Scientist: The target is a bacterial beta-ketoacyl-[acyl-carrier-protein] synthase III N-terminal domain-containing protein, or possibly one domain of it: MQKFHQGSIAHICSIVPSKKIVNSQIDNFDEKDKKKIIKQIGVEQRYILNKDKEKISDLYLMAADETLKTLSWDKDSIDAIIVVSQSNEFRFPAMACYLQGVLGLRRDNFLAFDVNLGCSGYVYGLNIAYNYITNGLKRVLLFAGDISSDVVDFNSRDTAFLFGDGVSCTAIENKACQSYFCFKTLGEGYDCIIAPYGGGSICK

The starting design is an 81-residue minibinder: DEIRVVDLREYDFKGIPLNKEIQLDDDYFLVMTRYRIEDNQLITEGILIEEDSSGRRKRIPAKFIIYVNPFGGTLAVLIVV

Predicted structure:
């Protein structure tokens, strides 16, 4: 385990997009099968990006604005942005760089980069932020986001009821706190969840 | 039709194993005991167990952020004591 004496989560803001999917109202499945699946997974409703009206970048901006307002953090006090996602809108520039510019954050001595990881990537992003804080950074914004609806087959029983879209902003600060990280990796299961056609742009 | 801040009190958090001892390494185990929502944040609570070379165990209240691959094999966890 990795041990830390500095680093604390100050706030988490989660944003979902506007298009609601109510699992009991999905028409592609028999009603008996729907009730059984919904009971087993415990998910009644979820939200999907409305591509006509919304961008994932807008969700990140909303999460950041809410977080900075809630904490009363000055924009110039932020030292870094890390974005963990596999479904960002751009190949270039990094989403972190885009957010730094649009949010008007500090230019000098500022770190901005993306991490191309899925679900577990959030805890890896936290670990990276905690390592930066140990090395002298004071305030880090960690974004996590995914548009799983781009890669999900809504006609498949295994996936149709489970996946939604969303983003989060986590504010991490340099505060004395006893923390530990533990990671276990088993690469033999790589084909259990795989997107063979790429990320969020493939459905075009 | 509006983008919104998530209110976690509207969500039902089922299917995560509670009260089960998970080995982290040779000296450390965790037990998740409950989930709660506080200030619109999901807080996972439980016990960090530290075991010394004599087999004696110290139980430390802790908070967790945990990811477990539902298809097996991957664990990533932050433990805050």
């Amino acid at each position: 385990m990795q041990k830390f004496h500095q680093g604390s989560i100050a706030h988490i803001c989660s944003i979902v997009p506007s298009k609601k999917i109510v699992n009991s109202q999905i028409d592609n499945f028999d009603e008996k099968d729907k009730k059984k699946i919904i009971k087993q997974i415990g998910v009644e409703q979820r939200y999907i990006l409305n591509k006509d009206k919304e961008k994932i970048s807008d969700l990140y901006l909303m999460a950041a604005d809410e977080t900075l307002k809630t904490l009363s953090w000055d924009k110039d006090s932020i030292d870094a942005i890390i974005v963990v996602s596999q479904s960002n809108e751009f190949r270039f520039p990094a989403m972190a760089c885009y957010l730094q510019g649009v949010l008007g954050l500090r230019r000098d001595n500022f770190l901005a980069f993306d991490v191309n990881l899925g679900c577990s990537g959030y805890v890896y992003g936290l670990n990276i932020a905690y390592n930066y804080i140990t090395n002298g950074l004071k305030r880090v914004l960690l974004f996590a986001g995914d548009i799983s609806s781009d890669v999900v087959d809504f006609n498949s029983r295994d996936t149709a009821f489970l996946f939604g879209d969303g983003v989060s902003c986590t504010a991490i600060e340099n505060k004395a706190c006893q923390s530990y990280f533990c990671f276990k990796t088993l690469g033999e299961g790589y084909d259990c969840i795989i997107a063979p056609y790429g990320g969020g742009s493939i459905c075009k | 039709d509006e983008i919104r801040v998530v209110d976690l009190r509207e969500y039902d958090f089922k299917g995560i194993p509670l009260n089960k001892e998970i080995q982290l390494d040779d000296d450390y185990f965790l037990v998740m005991t409950r989930y709660r929502i506080e200030d619109n944040q999901l807080i996972t609570e439980g016990i960090l167990i530290e075991e010394d070379s004599s087999g004696r165990r110290k139980r430390i209240p802790a908070k967790f952020i945990i990811y477990v691959n539902p298809f097996g094999g991957t664990l990533a966890v932050l433990i805050v004591v």

Where does it sit?

Colleague: All structures and binding effects here are computed predictions, with no assay behind them. The binder's fifth strand pairs with a target strand, its Leu75, Val77 and Ile79 making backbone hydrogen bonds to target Lys184, Cys182 and Tyr180. Other binder strands meet target Met1 and the region around Tyr122.

Scientist: What does asparagine in place of Asp12 do?

Colleague: This binder loop residue has no lasting target contact, and predicted binding is essentially unchanged. Asparagine makes none either, though the pose shifts and binder Gln41 meets target Ile12. The parent sequence, our best so far, stays as it is.

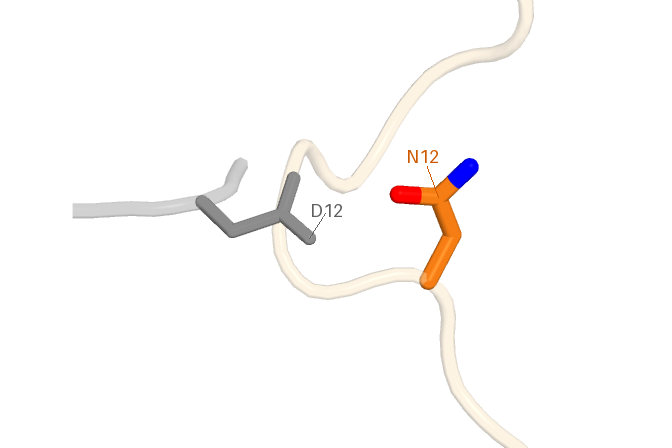
Asparagine (orange) in place of Asp12 (gray), with the old binder overlaid on the new pose; target residues, blue in these close-ups, are too distant to appear. Throughout, dashed lines are the polar contacts of just the one model drawn; a bond that most other predictions lack is treated as absent in the text.

Scientist: And methionine in place of Ile79?

Colleague: Ile79 rests against target Tyr180 as well as pairing with its backbone. Predicted affinity is lower, and the variant has no reliable pose. A flexible methionine may support the pairing less well than a beta-branched, strand-favoring isoleucine.

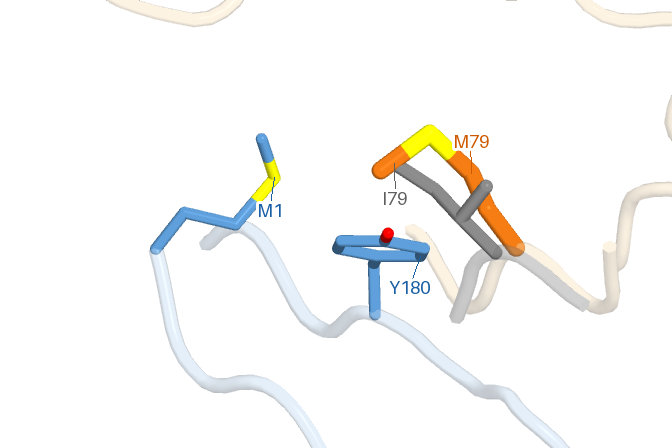
Methionine in place of Ile79, with target Met1 and Tyr180.

Scientist: What about proline in place of Tyr28?

Colleague: From the second strand, Tyr28 touches target Met1 and hydrogen-bonds to Lys3. The variant scores below the parent sequence and cannot be placed with confidence. Proline lacks both the phenol group and a backbone NH, so it probably costs those contacts and disturbs the strand.

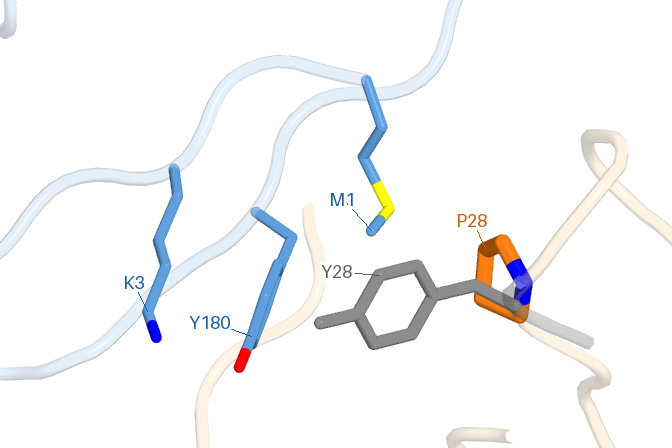
Proline in place of Tyr28, with target Met1, Lys3 and Tyr180.

Scientist: Methionine in place of Arg4?

Colleague: Arg4, in the binder's N-terminal loop, only grazes target Val16. Predicted binding is reduced. The new pose is uncertain, and so faint an original contact doesn't explain the loss.

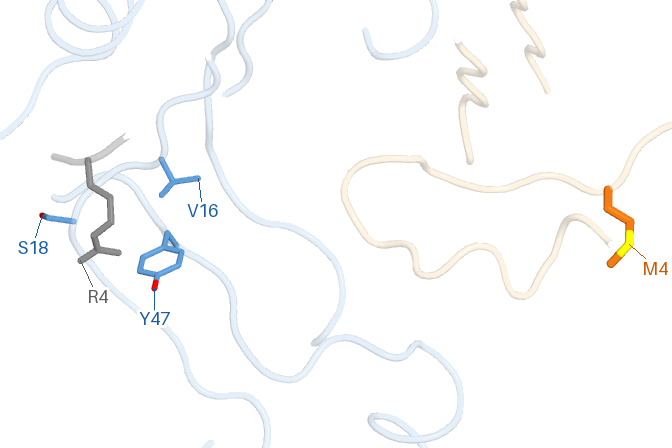
Methionine in place of Arg4, overlaid on the earlier pose, with target Val16, Ser18 and Tyr47.

Scientist: How does glutamine in place of Val68 fare?

Colleague: Val68 lies in the fourth strand, without a consistent target contact. Predicted affinity is much higher, and this becomes the parent sequence. Glutamine has no settled partner either, but the pose shifts: binder Gln41 hydrogen-bonds to the backbone of target Ile12, while binder Val81 loses its packing against Gln178. The benefit may be indirect, through that repositioning.

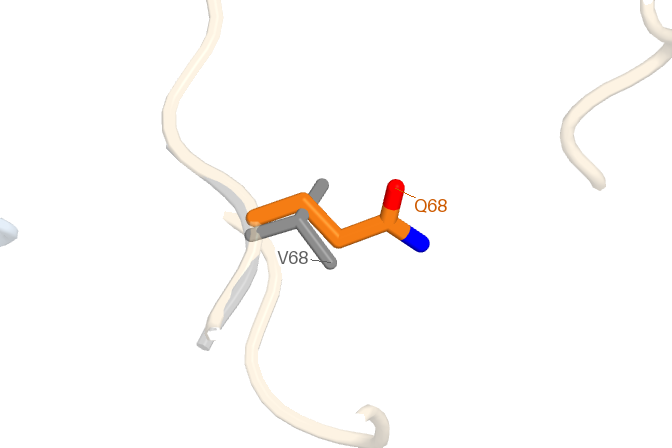
Glutamine in place of Val68, with no target residue near enough to show.

Scientist: Next door, valine in place of Tyr67?

Colleague: Tyr67 lies against target Cys119 and Ser120. The variant scores about level with the parent sequence and isn't kept. Valine meets target Ser120 and Val123, while binder Ile65 and Val77 lose some packing. The aromatic ring appears dispensable.

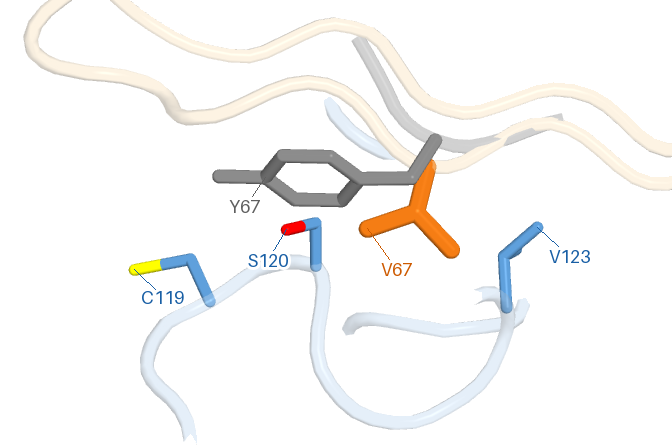
Valine in place of Tyr67, with target Cys119, Ser120 and Val123.

Scientist: And isoleucine in place of Thr44?

Colleague: Thr44, in the third strand, has no regular partner on the target. Predicted binding is improved, so the mutation joins Gln68 in the parent sequence. Ile44 also stays off the target, but binder Leu48 now meets Met1, Ile66 meets Tyr122, and Gln68 hydrogen-bonds to the backbone of Cys119. Binder Ile65 and Tyr67 give up contacts. Perhaps the more hydrophobic side chain adjusts how the binder's sheet is presented.

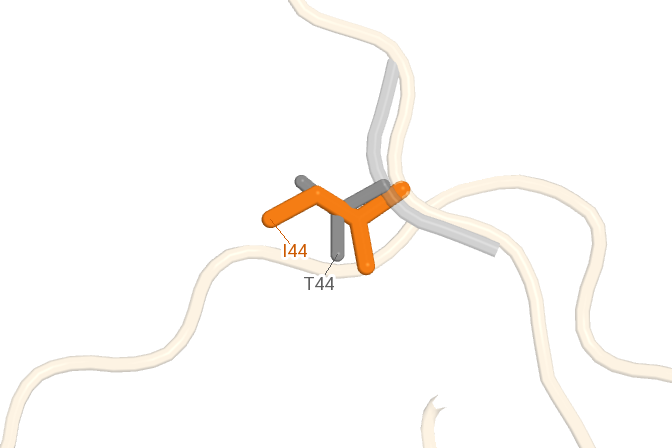
Isoleucine in place of Thr44, with no target residue within drawing range.

Scientist: What happens with glycine in place of Val81?

Colleague: The binder's terminal valine nestles against target Gln178 and Tyr180 and bonds to the Gln178 backbone. Predicted binding is sharply reduced. Glycine keeps that bond but loses the packing, and binder Gln23 loses its bond to target Lys184. The side chain likely holds down this end of the paired strand.

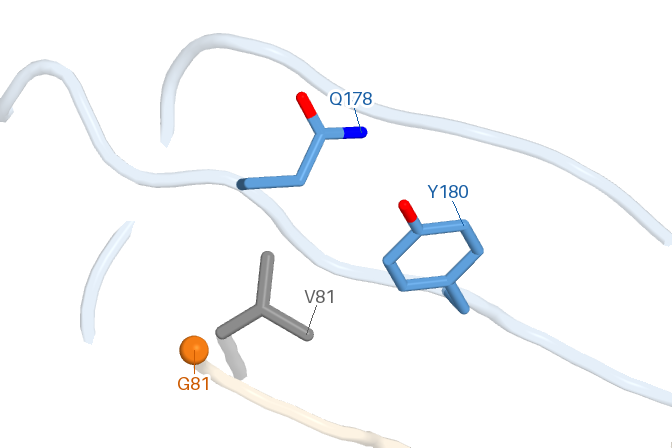
Glycine in place of Val81, with target Gln178 and Tyr180.

Scientist: Isoleucine in place of Leu24?

Colleague: Leu24, in the first strand, sits against target Met1 and Cys182. This variant scores below the parent sequence. Isoleucine only brushes those residues and Lys184. The pose shifts, gaining contacts for binder Ile65 and Tyr67 but losing others from Gln23, Leu48 and Ile66. Branching closer to the backbone seems to fit less well here.

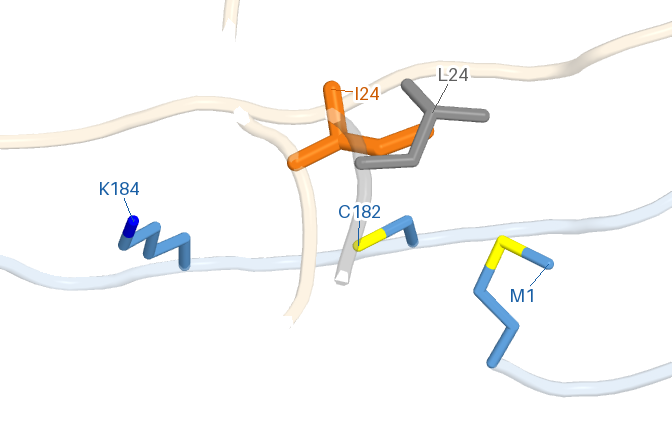
Isoleucine in place of Leu24, with target Met1, Cys182 and Lys184.

Scientist: What about isoleucine in place of Val5?

Colleague: This loop valine contacts target Cys13 and Ile15. Predicted affinity hardly moves, and valine stays. Isoleucine keeps Ile15 and trades Cys13 for target Glu66, apparently an even exchange.

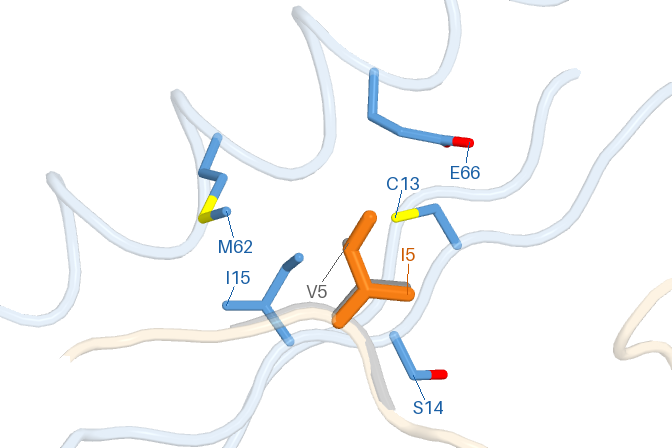
Isoleucine in place of Val5, with target Cys13, Ser14, Ile15, Met62 and Glu66.

Scientist: Glutamate in place of Asp1?

Colleague: The binder's first residue has a backbone hydrogen bond to target Lys53. Predicted binding is about unchanged, so the parent sequence stands. Glutamate bonds instead with target Ser18, backbone to backbone, suggesting that side-chain length matters little.

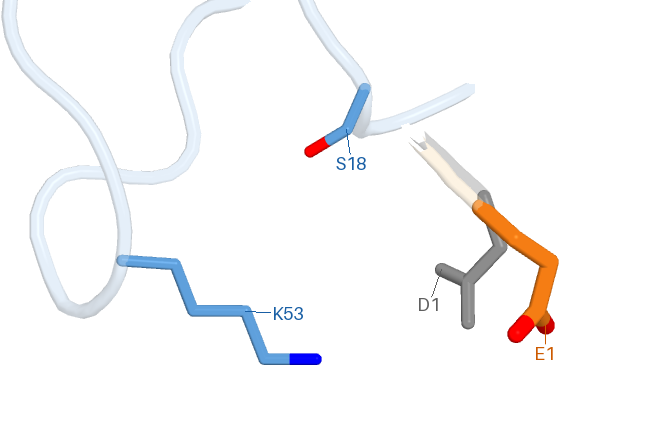
Glutamate in place of Asp1, with target Ser18 and Lys53.

Scientist: And lysine in place of Val6?

Colleague: Val6, in the same loop, pairs with the backbone of target Ser14 and touches Ser14, Ile15 and Val16. The variant scores roughly the same and is set aside. Lysine loses only Ile15; its aliphatic stem probably substitutes for much of the valine.

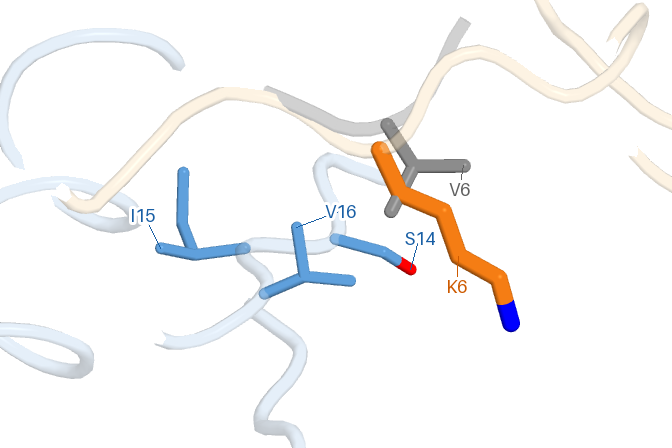
Lysine in place of Val6, with target Ser14, Ile15 and Val16.

Scientist: How about glutamine in place of Leu75?

Colleague: Leu75 lies along target Lys184 and pairs with its backbone. Predicted affinity is far lower. That bond survives, but the packing goes, as do contacts from binder Gln23, Asp25 and Leu48, despite gains at Tyr67 and Phe71. Leucine plausibly covers the lysine's hydrocarbon stem better than a polar amide can.

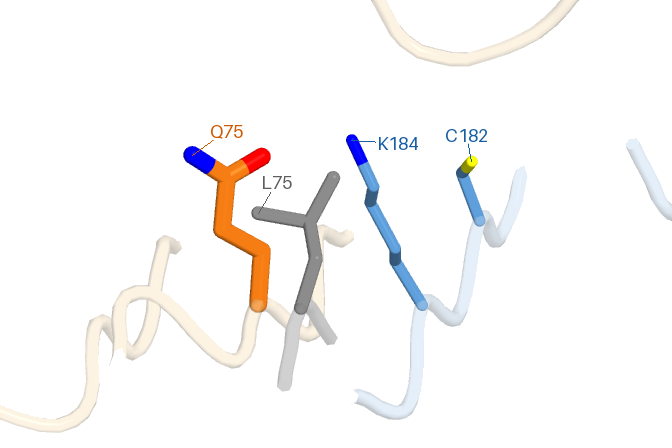
Glutamine in place of Leu75, with target Cys182 and Lys184.

Scientist: Glutamate in place of Ile66?

Colleague: From the fourth strand, Ile66 leans on target Tyr122. Predicted binding is effectively unchanged, and isoleucine remains. Glutamate still reaches Tyr122; binder Phe64 picks up target Ile9, while binder Val6 and Gln68 lose some packing. The position may be exposed enough to tolerate a charge.

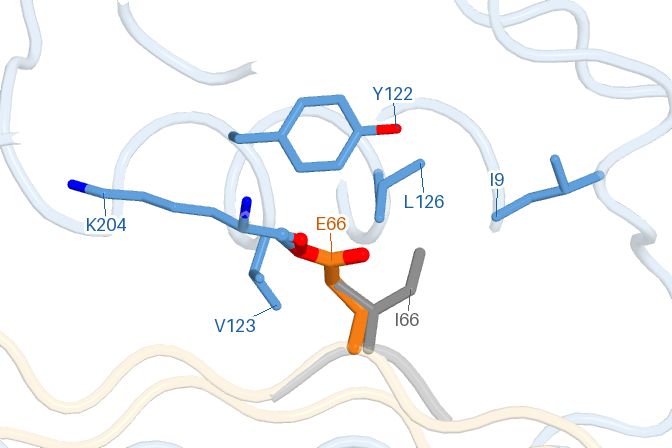
Glutamate in place of Ile66, with target Ile9, Tyr122, Val123, Leu126 and Lys204.

Scientist: What does tyrosine in place of Ile79 do?

Colleague: In the current parent sequence, Ile79 makes just its backbone bond with target Tyr180. The variant scores far below it. Tyrosine keeps the bond and adds packing against target Met1 and Tyr180, but the pose shifts, with binder Asp25 and Leu48 losing Met1, and Tyr67 replacing Ile66 on Tyr122. The ring may displace its neighbors. Since methionine also scores lower here, a compact, beta-branched shape seems preferred.

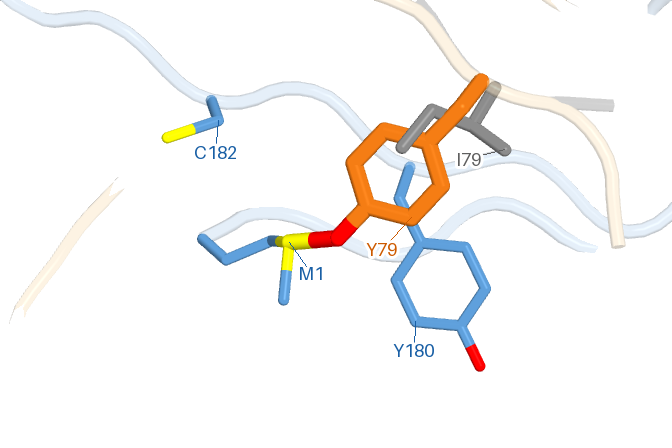
Tyrosine in place of Ile79, with target Met1, Tyr180 and Cys182.

Scientist: Serine in place of Asp25?

Colleague: This first-strand aspartate hydrogen-bonds to the backbone of target Met1. Predicted affinity is similar, so the mutation isn't adopted. Serine merely skims Met1, and binder Phe71 gains a contact with target Phe163. The hydrogen bond looks nonessential.

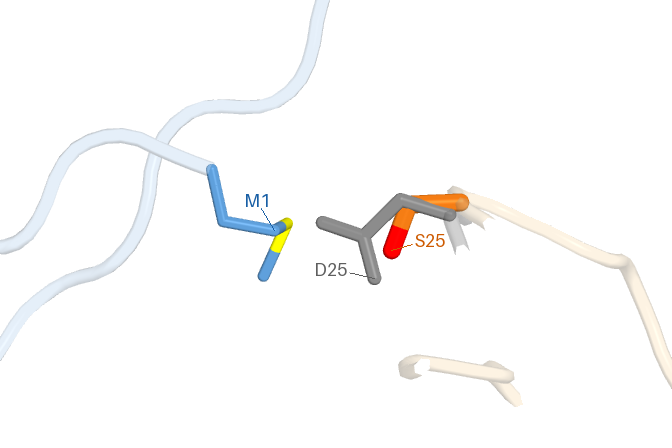
Serine in place of Asp25, with target Met1.

Scientist: And serine in place of Phe71?

Colleague: Phe71 reaches from a loop to target Ile193. Predicted binding is nearly unchanged, leaving the parent sequence in place. Serine has no stable contact, and binder Gln68 comes off target Tyr122. The ring's hydrophobic contact apparently contributes little.

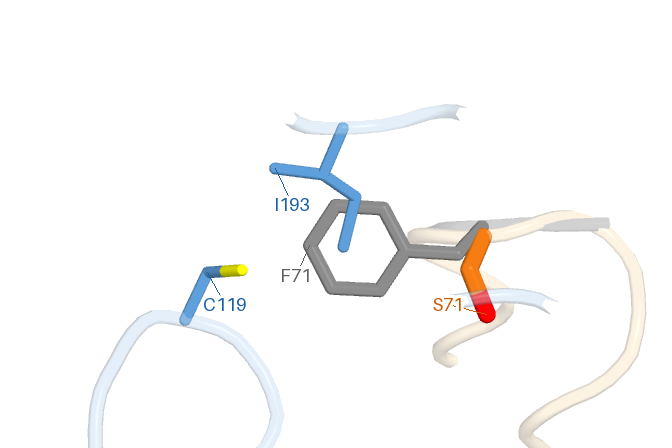
Serine in place of Phe71, with target Cys119 and Ile193.

Scientist: What about serine in place of Ala76?

Colleague: Ala76, in the fifth strand, tucks against target Val123 and Phe183. The variant scores about even with the parent sequence and isn't carried forward. Serine keeps both contacts, probably because it is also small. The pose shifts, with gains at binder Ile65 and Tyr67 and losses at Val6, Asp25 and Leu48.

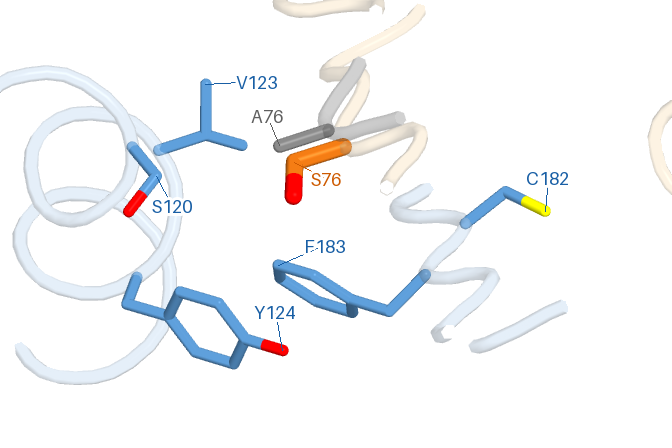
Serine in place of Ala76, with target Ser120, Val123, Tyr124, Cys182 and Phe183.

Scientist: Which design is best overall?

Colleague: The one with glutamine in place of Val68 and isoleucine in place of Thr44. It scores far above the start, with a confidently predicted interface: DEIRVVDLREYDFKGIPLNKEIQLDDDYFLVMTRYRIEDNQLIIEGILIEEDSSGRRKRIPAKFIIYQNPFGGTLAVLIVV

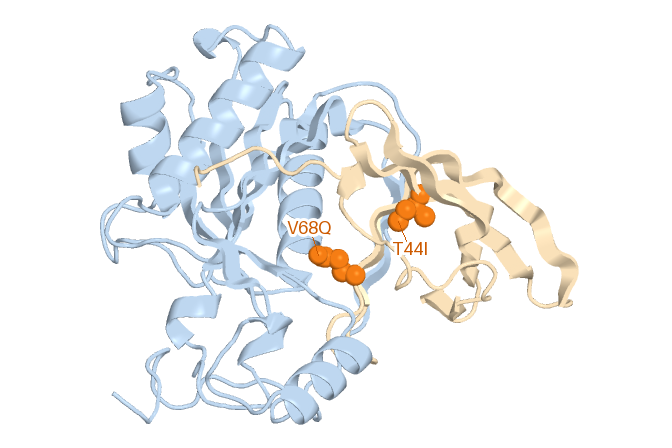
The final complex, with the target pale blue, the binder pale orange and the changed side chains, Ile44 and Gln68, as orange spheres.

Scientist: So what does this target want from a binder?

Colleague: The predictions favor backbone pairing along target Gln178 to Lys184, supported by aliphatic binder side chains: leucine at 75 against Lys184, isoleucine at 79, valine at 81 against Gln178 and Tyr180, and leucine at 24 against Met1 and Cys182. Either alanine or serine suits position 76.

They also favor isoleucine at 44, away from the interface, and glutamine at 68, which in the final complex hydrogen-bonds to the backbones of target Cys119 and Val123. The binder's N-terminal loop adds another backbone pairing, with target Ser14 and Val16, and its Arg4 ends up bonded to target Tyr47. Binder positions 1, 5, 6, 12, 25, 66, 67 and 71 tolerate the one substitution tried at each.

For predicted affinity, the changes to avoid are removing the side chain at 81, a polar glutamine at 75, methionine or tyrosine at 79, isoleucine at 24, proline in the strand at 28, and methionine at 4.